# Nanobody substitutions against nitrogen regulatory protein P-II

The target was nitrogen regulatory protein P-II from Flavobacteriaceae.

Target sequence: MKLLLITAVSDFEKEIKQLLKKVNVKSYSYNNVKGVSNTTTEELNSNWFGAEHIENDSVVFYVFVDKEKVDHFFEQVHLFNSKLDSVSKIHLASFNIEKHN

Starting nanobody, numbered sequentially along the chain: QVQLQESGGGLVQAGGSLRLSCTTSGFTGVTLESSWFRQAPGEEREFVGAIRGISGRTDYADSVKGRFTISRDNAKNTFYLQMNSLKTEDTAVYYCAKRDLVWENGDFVVKDYWGQGTQVTVSS

Backbone model:
């Protein structure tokens, strides 16, 4: 069993749920957070705004998932992110679990 | 079903200002980009400007930079085109468009949606 940590702007909450459903993940927890990112000036170069330290309404998902589903979920997140602009992507990490019930 | 409706078009004298609105409804996905295009009689539809759906970054055609500004109000599902220092060559039908990421047939798909257009006429 692995732990997935998923973070994104809150705009993607529904989409993350759809991706989890697609790989047959049946249960998870999530909460709203504030996210901060240091976006490069090149990614903002056409924007008069120019701010690099913007707080965003964000979401974090905590998913206990069977090991065999991890690669498929990473692939689905990669495909989703490939359709986005360069700034607002789903971030994903998997963790080994030392002990679980 | 996504629907887009432009409003705020009309007749204005050169040097004047006009604000167009694009009201959106019925969408089920994430907006990647909201944009304005225009088409003069006998010409191809041309890009005017866009705002990125998440970051809010804006891009404009060279012919309108410094004169036109795109903004949005997500609470009202509306985005705008503020047109200042209007010229007779700005006379066209203006269209709003959205590029959305939509769940369809088990995958996310990019879809483009268009409004029906609103006439802007700039008189000398």
């Amino acid at each position: 069993m692995k732990l997935l940590l998923i973070t994104a702007v809150s705009d993607f909450e529904k989409e993350i749920k759809q991706l989890l459903k697609k790989v047959n993940v049946k249960s998870y927890s999530y909460n709203n957070v504030k996210g901060v990112s240091n976006t490069t000036t090149e990614e903002l170069n056409s924007n008069w705004f120019g701010a690099e330290h913007i707080e965003n309404d964000s979401v974090v998902f905590y998913v206990f998932v069977d090991k065999e589903k991890v690669d498929h979920f990473f692939e689905q997140v990669h495909l989703f992110n490939s359709k986005l602009d360069s700034v607002s992507k789903i971030h994903l990490a998997s963790f080994n679990i030392e002990k679980h019930n | 079903q996504v629907q887009l409706q432009e409003s705020g078009g009309g007749l204005v004298q050169a040097g004047g200002s006009l604000r167009l609105s694009c009201t959106t409804s019925g969408f089920t996905g994430v907006t990647l980009e909201s944009s304005w295009f225009r088409q003069a009689p006998g010409e191809e539809r041309e890009f005017v400007g866009a705002i990125r759906g998440i970051s809010g970054r804006t891009d404009y055609a060279d012919s309108v930079k410094g004169r036109f500004t795109i903004s949005r109000d997500n609470a009202k599902n509306t985005f705008y085109l503020q047109m200042n220092s209007l010229k007779t060559e700005d006379t066209a039908v203006y269209y709003c468009a959205k590029r959305d990421l939509v769940w369809e047939n088990g995958d996310f798909v990019v879809k483009d949606y268009w409004g029906q257009g609103t006439q802007v006429t700039v008189s000398s």

All structures and binding changes came from a structure prediction model, and none was measured.

## Tyrosine in place of both Gly29 and Ser55

In the starting binder, the first reference, Gly29 in CDR1 grazed target Glu15, and Ser55 in CDR2 made no lasting contact. With both tyrosines introduced, binding was predicted to improve, and this mutant became the reference.

Tyr29 lay against target Lys14, Glu15 and Gln18, hydrogen bonding to Gln18. Tyr55 met target Val87 and hydrogen bonded to Asn56. A backbone hydrogen bond formed between binder Val30 and target Glu15, while one between binder Phe108 and target Lys83 disappeared. The hydroxyl-tipped rings probably reached surfaces that the small residues could not.

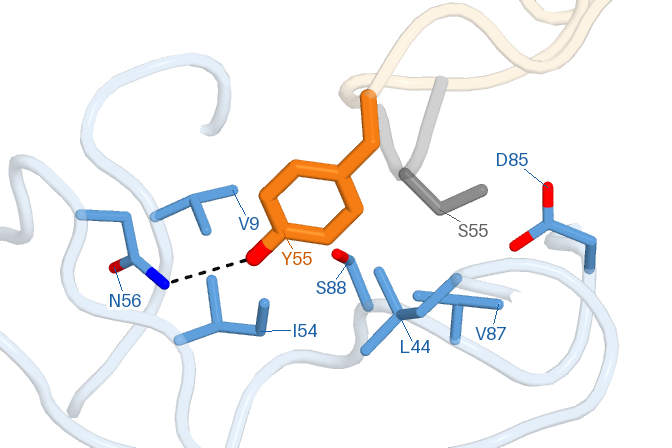
Tyrosine (orange) in place of binder Ser55 (gray), with target residues including Asn56 and Val87 (blue). In every panel, a dashed line is a polar contact in that particular model; the text follows the consensus of the predictions, so the two can differ.

## Serine in place of Thr28, glutamate in place of Asp107

Binder Thr28 brushed target Lys14, and Asp107 in CDR3 formed a salt bridge with target Lys22. This mutant's predicted binding was far weaker than that of the reference. It could not be placed reliably on the target. Glutamate kept the charge, so its extra length or the loss of threonine's methyl may have mattered.

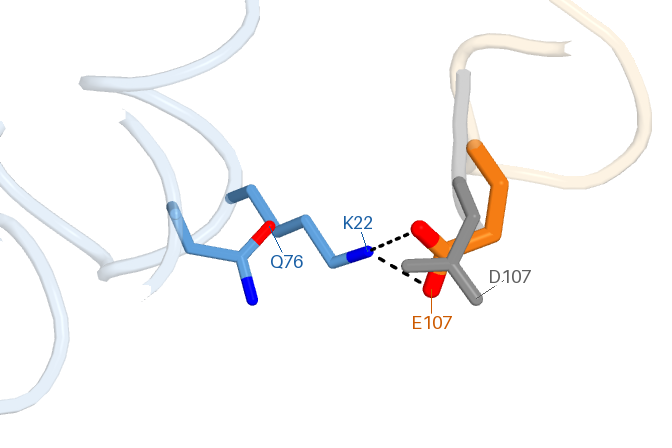
Glutamate in place of binder Asp107, with target Lys22 and Gln76.

## Leucine in place of Val30, valine in place of Gly106

Binder Val30 touched target Phe12 and made a backbone hydrogen bond to Glu15, as binder Gly106 did to target Lys22. The model said these substitutions greatly weakened the interface. No dependable pose emerged. Valine may have strained a turn that needed glycine's flexibility, though leucine could also have contributed.

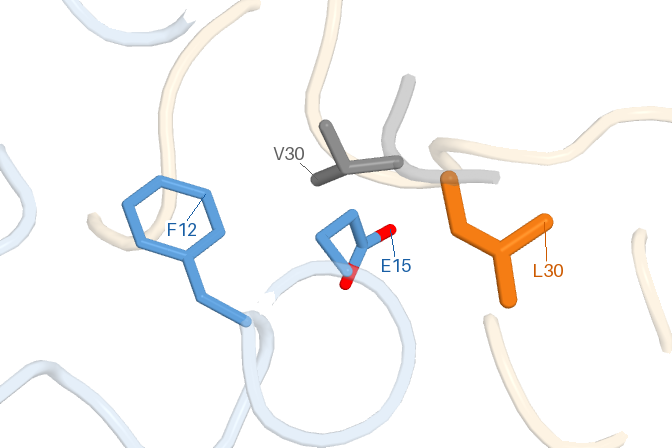
Leucine in place of binder Val30, overlaid on the reference pose with target Phe12 and Glu15.

## Histidine in place of Tyr29, lysine in place of Phe108

Binder Tyr29 covered target Lys14, Glu15 and Gln18, while binder Phe108 sat among target Glu15, Gln18, Leu19, Phe80 and Lys83. The computed call was that binding went sharply down. The pose was uncertain, but a charged lysine would probably be costly to bury against leucine and phenylalanine.

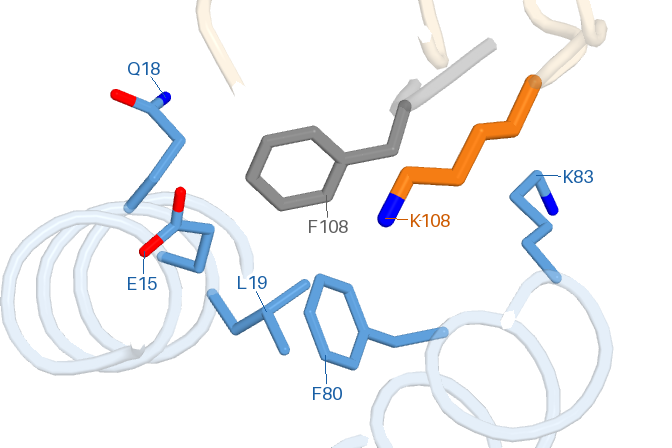
Lysine in place of binder Phe108, overlaid on the reference pose near target Leu19 and Phe80.

## Arginine in place of Tyr29, threonine in place of Ile54

Binder Tyr29 hydrogen bonded to target Gln18, and binder Ile54 rested on target Val9, Asp11 and Phe12. The expected effect on affinity was strongly detrimental.

Arg29 only grazed target Lys14, and Thr54 only grazed target Val9, Asp11 and Asn56. Binder Val30 lost its backbone bond, Phe108 regained its own, and Tyr55 left target Val87. Looser packing across both loops was the likely cause.

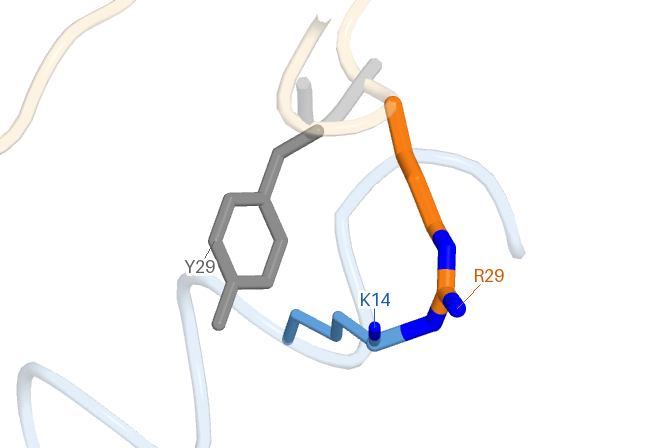
Arginine in place of binder Tyr29, with target Lys14 and the reference overlaid on the mutant's pose.

## Isoleucine in place of Tyr55, serine in place of Phe108

Binder Tyr55 engaged target Asn56 and Val87, and binder Phe108 covered the patch around target Leu19 and Phe80. In predicted binding, the advantage went heavily to the reference. The mutant's position was unresolved. Isoleucine lacked tyrosine's hydroxyl, and serine was presumably too small and polar for the patch.

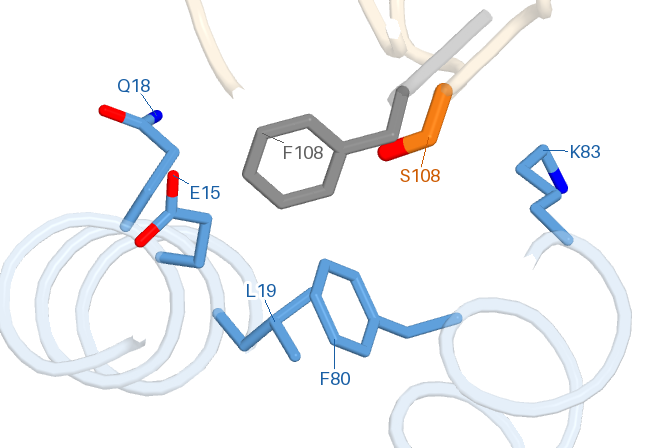
Serine in place of binder Phe108, overlaid on the reference pose near target Leu19 and Phe80.

## Serine in place of Leu32, glutamine in place of Leu101

Binder Leu32 skimmed target Lys83 and Leu84, while binder Leu101 leaned on target Phe80 and Lys83. With both polar residues introduced, binding was predicted to weaken greatly. No trustworthy pose resulted. Losing hydrophobic bulk may have harmed either the interface or the loops' own packing.

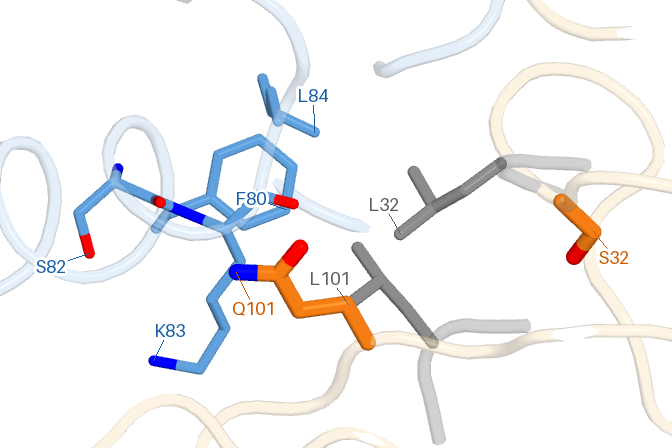
Serine and glutamine in place of binder Leu32 and Leu101, overlaid on the reference pose near target Phe80, Lys83 and Leu84.

## Arginine in place of Tyr55, lysine in place of Asp107

Binder Tyr55 hydrogen bonded to target Asn56, and binder Asp107 paired with target Lys22. This mutant's modelled binding was much weaker than that of the reference. Its contacts could not be assigned, but the charge reversal plausibly turned attraction to Lys22 into repulsion.

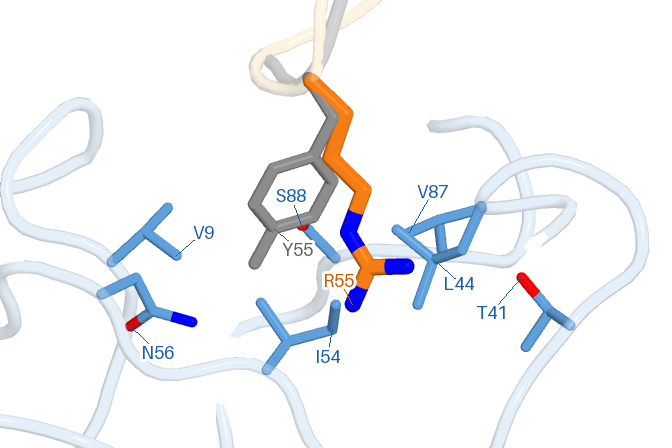
Arginine in place of binder Tyr55, overlaid on the reference pose near target Asn56 and Val87.

## Threonine in place of Ile54, alanine in place of Asp100

Binder Ile54 touched target Val9, Asp11 and Phe12, whereas binder Asp100 had no consistent target contact. The model said the pair strengthened the interface, and this mutant became the reference.

Thr54 kept that packing and added a hydrogen bond to target Ser88, while Ala100 stayed out of contact. Threonine's branched shape and hydroxyl may have suited this partly polar site. It had fitted loosely alongside Arg29, however, so it probably depended on its surroundings, and alanine may have helped indirectly.

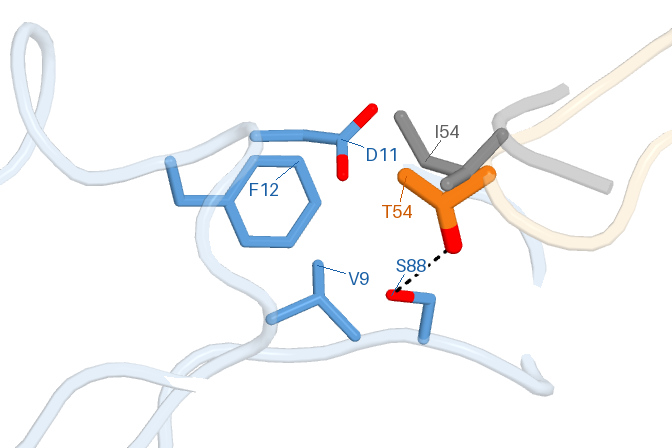
Threonine in place of binder Ile54, with target Val9, Asp11, Phe12 and Ser88.

## Isoleucine in place of Thr54, glutamate in place of Trp103

Binder Thr54 hydrogen bonded to target Ser88, and binder Trp103 lay across target Gln18 and Lys22. The computed call was that binding went down. Binder Ile54 touched only target Asp11 and Phe12. Glu103 hydrogen bonded to target Gln18 but missed Lys22, and binder Val30 stopped packing against target Glu15. The new bond apparently could not offset these losses.

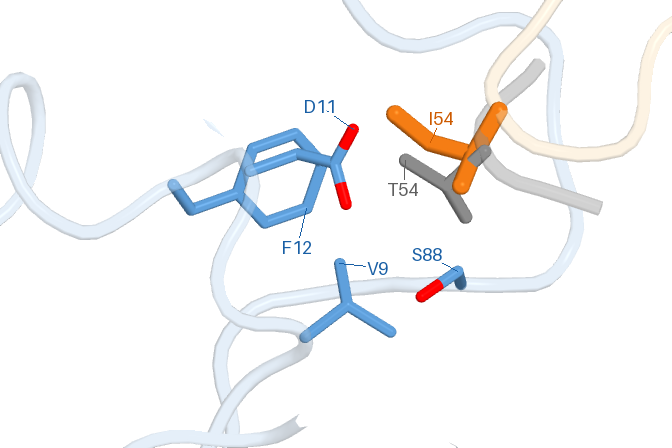
Isoleucine in place of binder Thr54, with target Val9, Asp11, Phe12 and Ser88.

## Leucine in place of both Tyr29 and Val30

Binder Tyr29 spanned target Lys14, Glu15 and Gln18, and binder Val30 met target Phe12 and Glu15. The expected effect on affinity was detrimental. Leu30 additionally reached target Asp11 and Phe80, but Leu29 made no lasting contact and binder Phe27 left target Lys14. Losing tyrosine's hold on the helix probably outweighed the added packing.

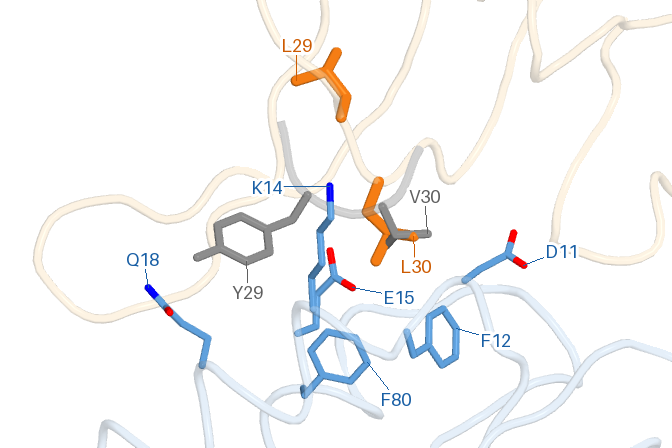
Leucine in place of binder Tyr29 and Val30, near target Phe12, Lys14, Glu15 and Gln18.

## Phenylalanine in place of Tyr29, tyrosine in place of Leu101

Binder Tyr29 hydrogen bonded to target Gln18, and binder Leu101 rested on target Phe80. Predicted binding favored the reference by a wide margin. With the pose in doubt, either the missing hydroxyl at position 29 or crowding at 101 could have been responsible.

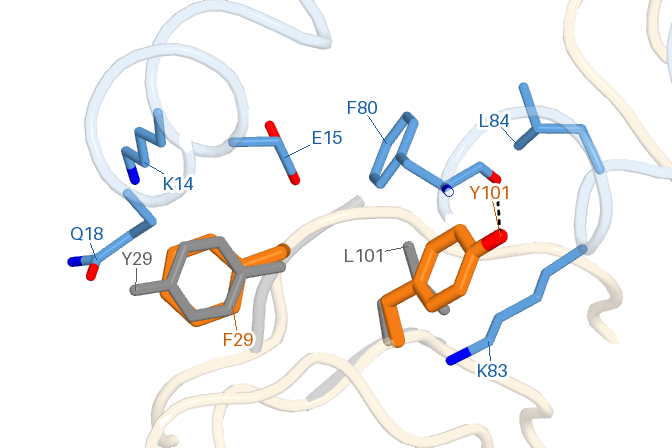
Phenylalanine and tyrosine in place of binder Tyr29 and Leu101, near target Gln18 and Phe80.

## Isoleucine in place of Leu32, tyrosine in place of Trp103

Binder Leu32 brushed target Lys83 and Leu84, and binder Trp103 bridged target Gln18 and Lys22. With these substitutions introduced, binding was predicted to weaken. Ile32 skimmed target Lys83 and Val87, while Tyr103 reached only target Gln18, perhaps because its ring was smaller. Binder Tyr55 gained contact with target Glu43, but Thr54 lost its hydrogen bond and Val30 some packing.

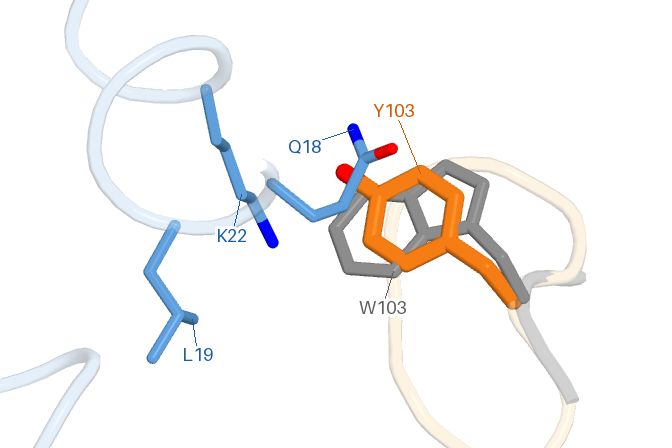
Tyrosine in place of binder Trp103, with target Gln18, Leu19 and Lys22.

## Lysine in place of Thr54, serine in place of Tyr55

Binder Thr54 sat among target Val9, Asp11, Phe12 and Ser88, and binder Tyr55 met target Ile54, Asn56 and Val87. This mutant's predicted binding was weaker than that of the reference. Lys54 contacted only target Asp11, forming a salt bridge, and Ser55 found no steady partner. An ion pair seemingly could not replace the lost packing and hydrogen bonds.

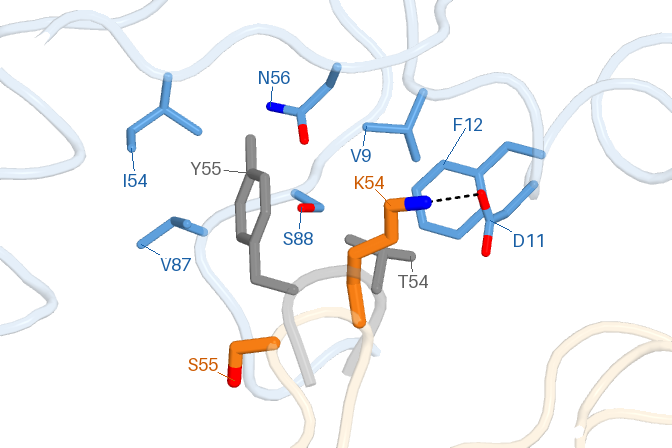
Lysine and serine in place of binder Thr54 and Tyr55, near target Asp11, Asn56 and Ser88.

## Asparagine in place of Tyr29, arginine in place of Phe108

Both binder rings touched target Glu15 and Gln18, with Phe108 also reaching target Leu19, Phe80 and Lys83. The computed call was that binding fell steeply. No reliable placement was found. Arginine, like lysine, probably suited the hydrophobic patch poorly, although both of those mutants also lacked Tyr29.

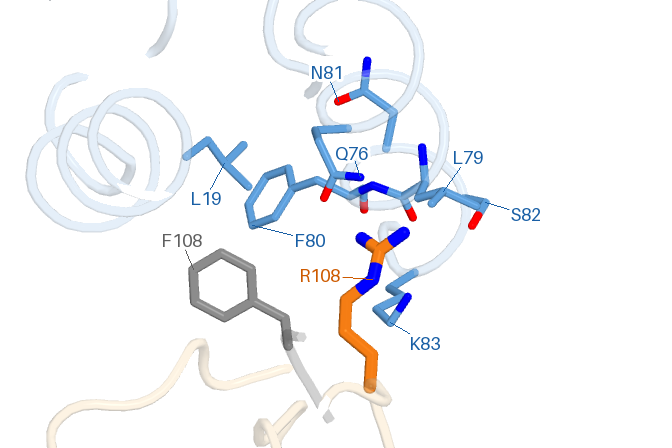
Arginine in place of binder Phe108, overlaid on the reference pose near target Leu19, Phe80 and Lys83.

## Glycine in place of Tyr29, serine in place of Tyr55

These reversions removed the binder tyrosines that hydrogen bonded to target Gln18 and Asn56. In modelled binding, the reference held a large advantage. Gly29 merely brushed target Glu15, Ser55 made no stable contact, and the binder shifted, forming a salt bridge from its Arg57 to target Glu43. This suggested that the tyrosines, taken together, had anchored the pose.

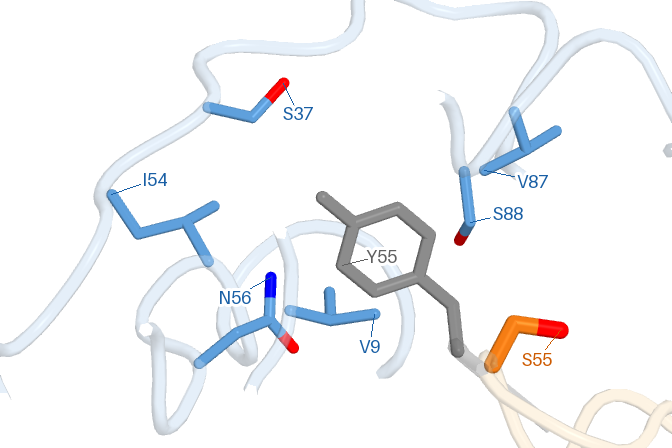
Serine in place of binder Tyr55, near target Ile54, Asn56 and Val87.

## Lysine in place of Arg99, threonine in place of Asp112

Neither of these binder CDR3 residues consistently touched the target. The model said the substitutions strengthened the interface, and this mutant became the reference. Neither new residue made steady contact, and binder Phe27 came away from target Lys14, so the contacts did not explain the gain.

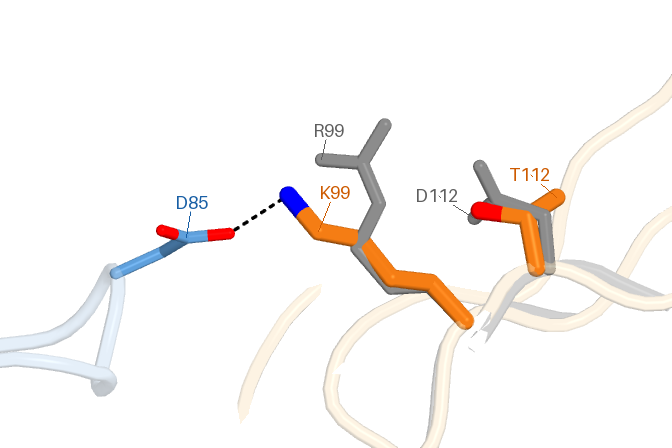
Lysine and threonine in place of binder Arg99 and Asp112, with target Asp85.

## Serine in place of Trp103, tryptophan in place of Asp107

Binder Trp103 lay over target Gln18 and Lys22, and binder Asp107 paired with the same lysine. The expected effect on affinity was severely detrimental. The pose was unresolved, plausibly because Lys22 had lost both its aromatic cover and its opposing charge.

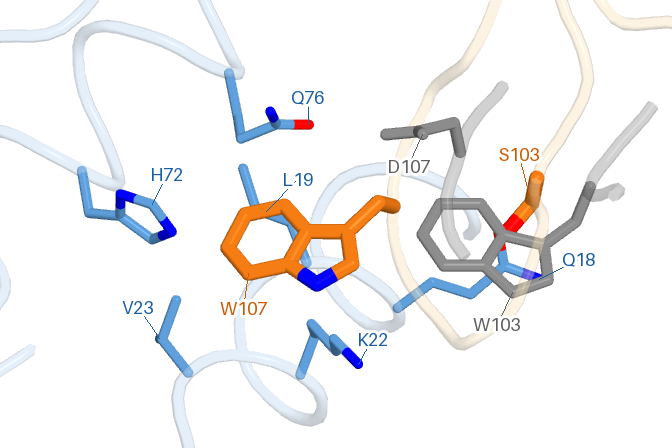
Serine and tryptophan in place of binder Trp103 and Asp107, near target Gln18 and Lys22.

## The combined substitutions

The best design carried Tyr29, Thr54, Tyr55, Lys99, Ala100 and Thr112. It had a confidently modelled interface and was predicted to bind far better than the start.

Final sequence: QVQLQESGGGLVQAGGSLRLSCTTSGFTYVTLESSWFRQAPGEEREFVGAIRGTYGRTDYADSVKGRFTISRDNAKNTFYLQMNSLKTEDTAVYYCAKKALVWENGDFVVKTYWGQGTQVTVSS

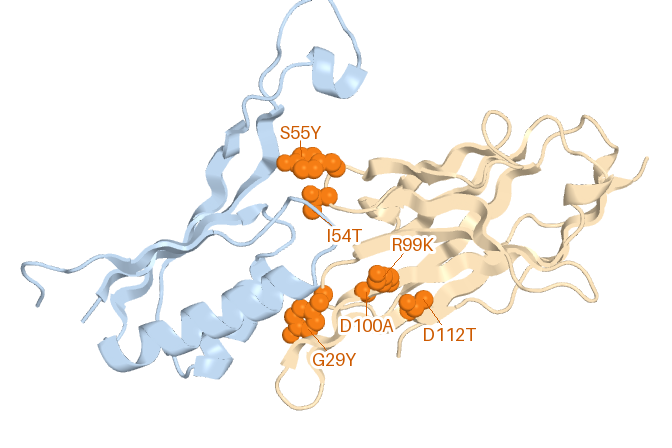
The final complex, with the target pale blue, the binder pale orange and the substituted side chains as orange spheres.

## What the predictions favored

Along the target helix bearing Lys14 to Lys22, the predictions favored broad aromatic side chains: binder Tyr29 hydrogen bonding to target Gln18, Trp103 spanning target Gln18 and Lys22, and Phe108 covering target Leu19 and nearby Phe80. Binder Val30 and Leu101 added aliphatic packing against target Phe12 and Phe80, while binder Asp107 and the Gly106 backbone held target Lys22. In CDR2, hydroxyl-bearing residues fared best, with Thr54 bonding to target Ser88 and Tyr55 to target Asn56. Binder Lys99, Ala100 and Thr112 accompanied predicted gains without steady contacts.

The predictions disfavored mutants that replaced binder Tyr29, Tyr55 or Trp103, put charged or polar residues at 101 or 108, or altered Gly106 or Asp107. New salt bridges did not make up for lost packing. Because substitutions always came in pairs, each single-position preference remained an inference.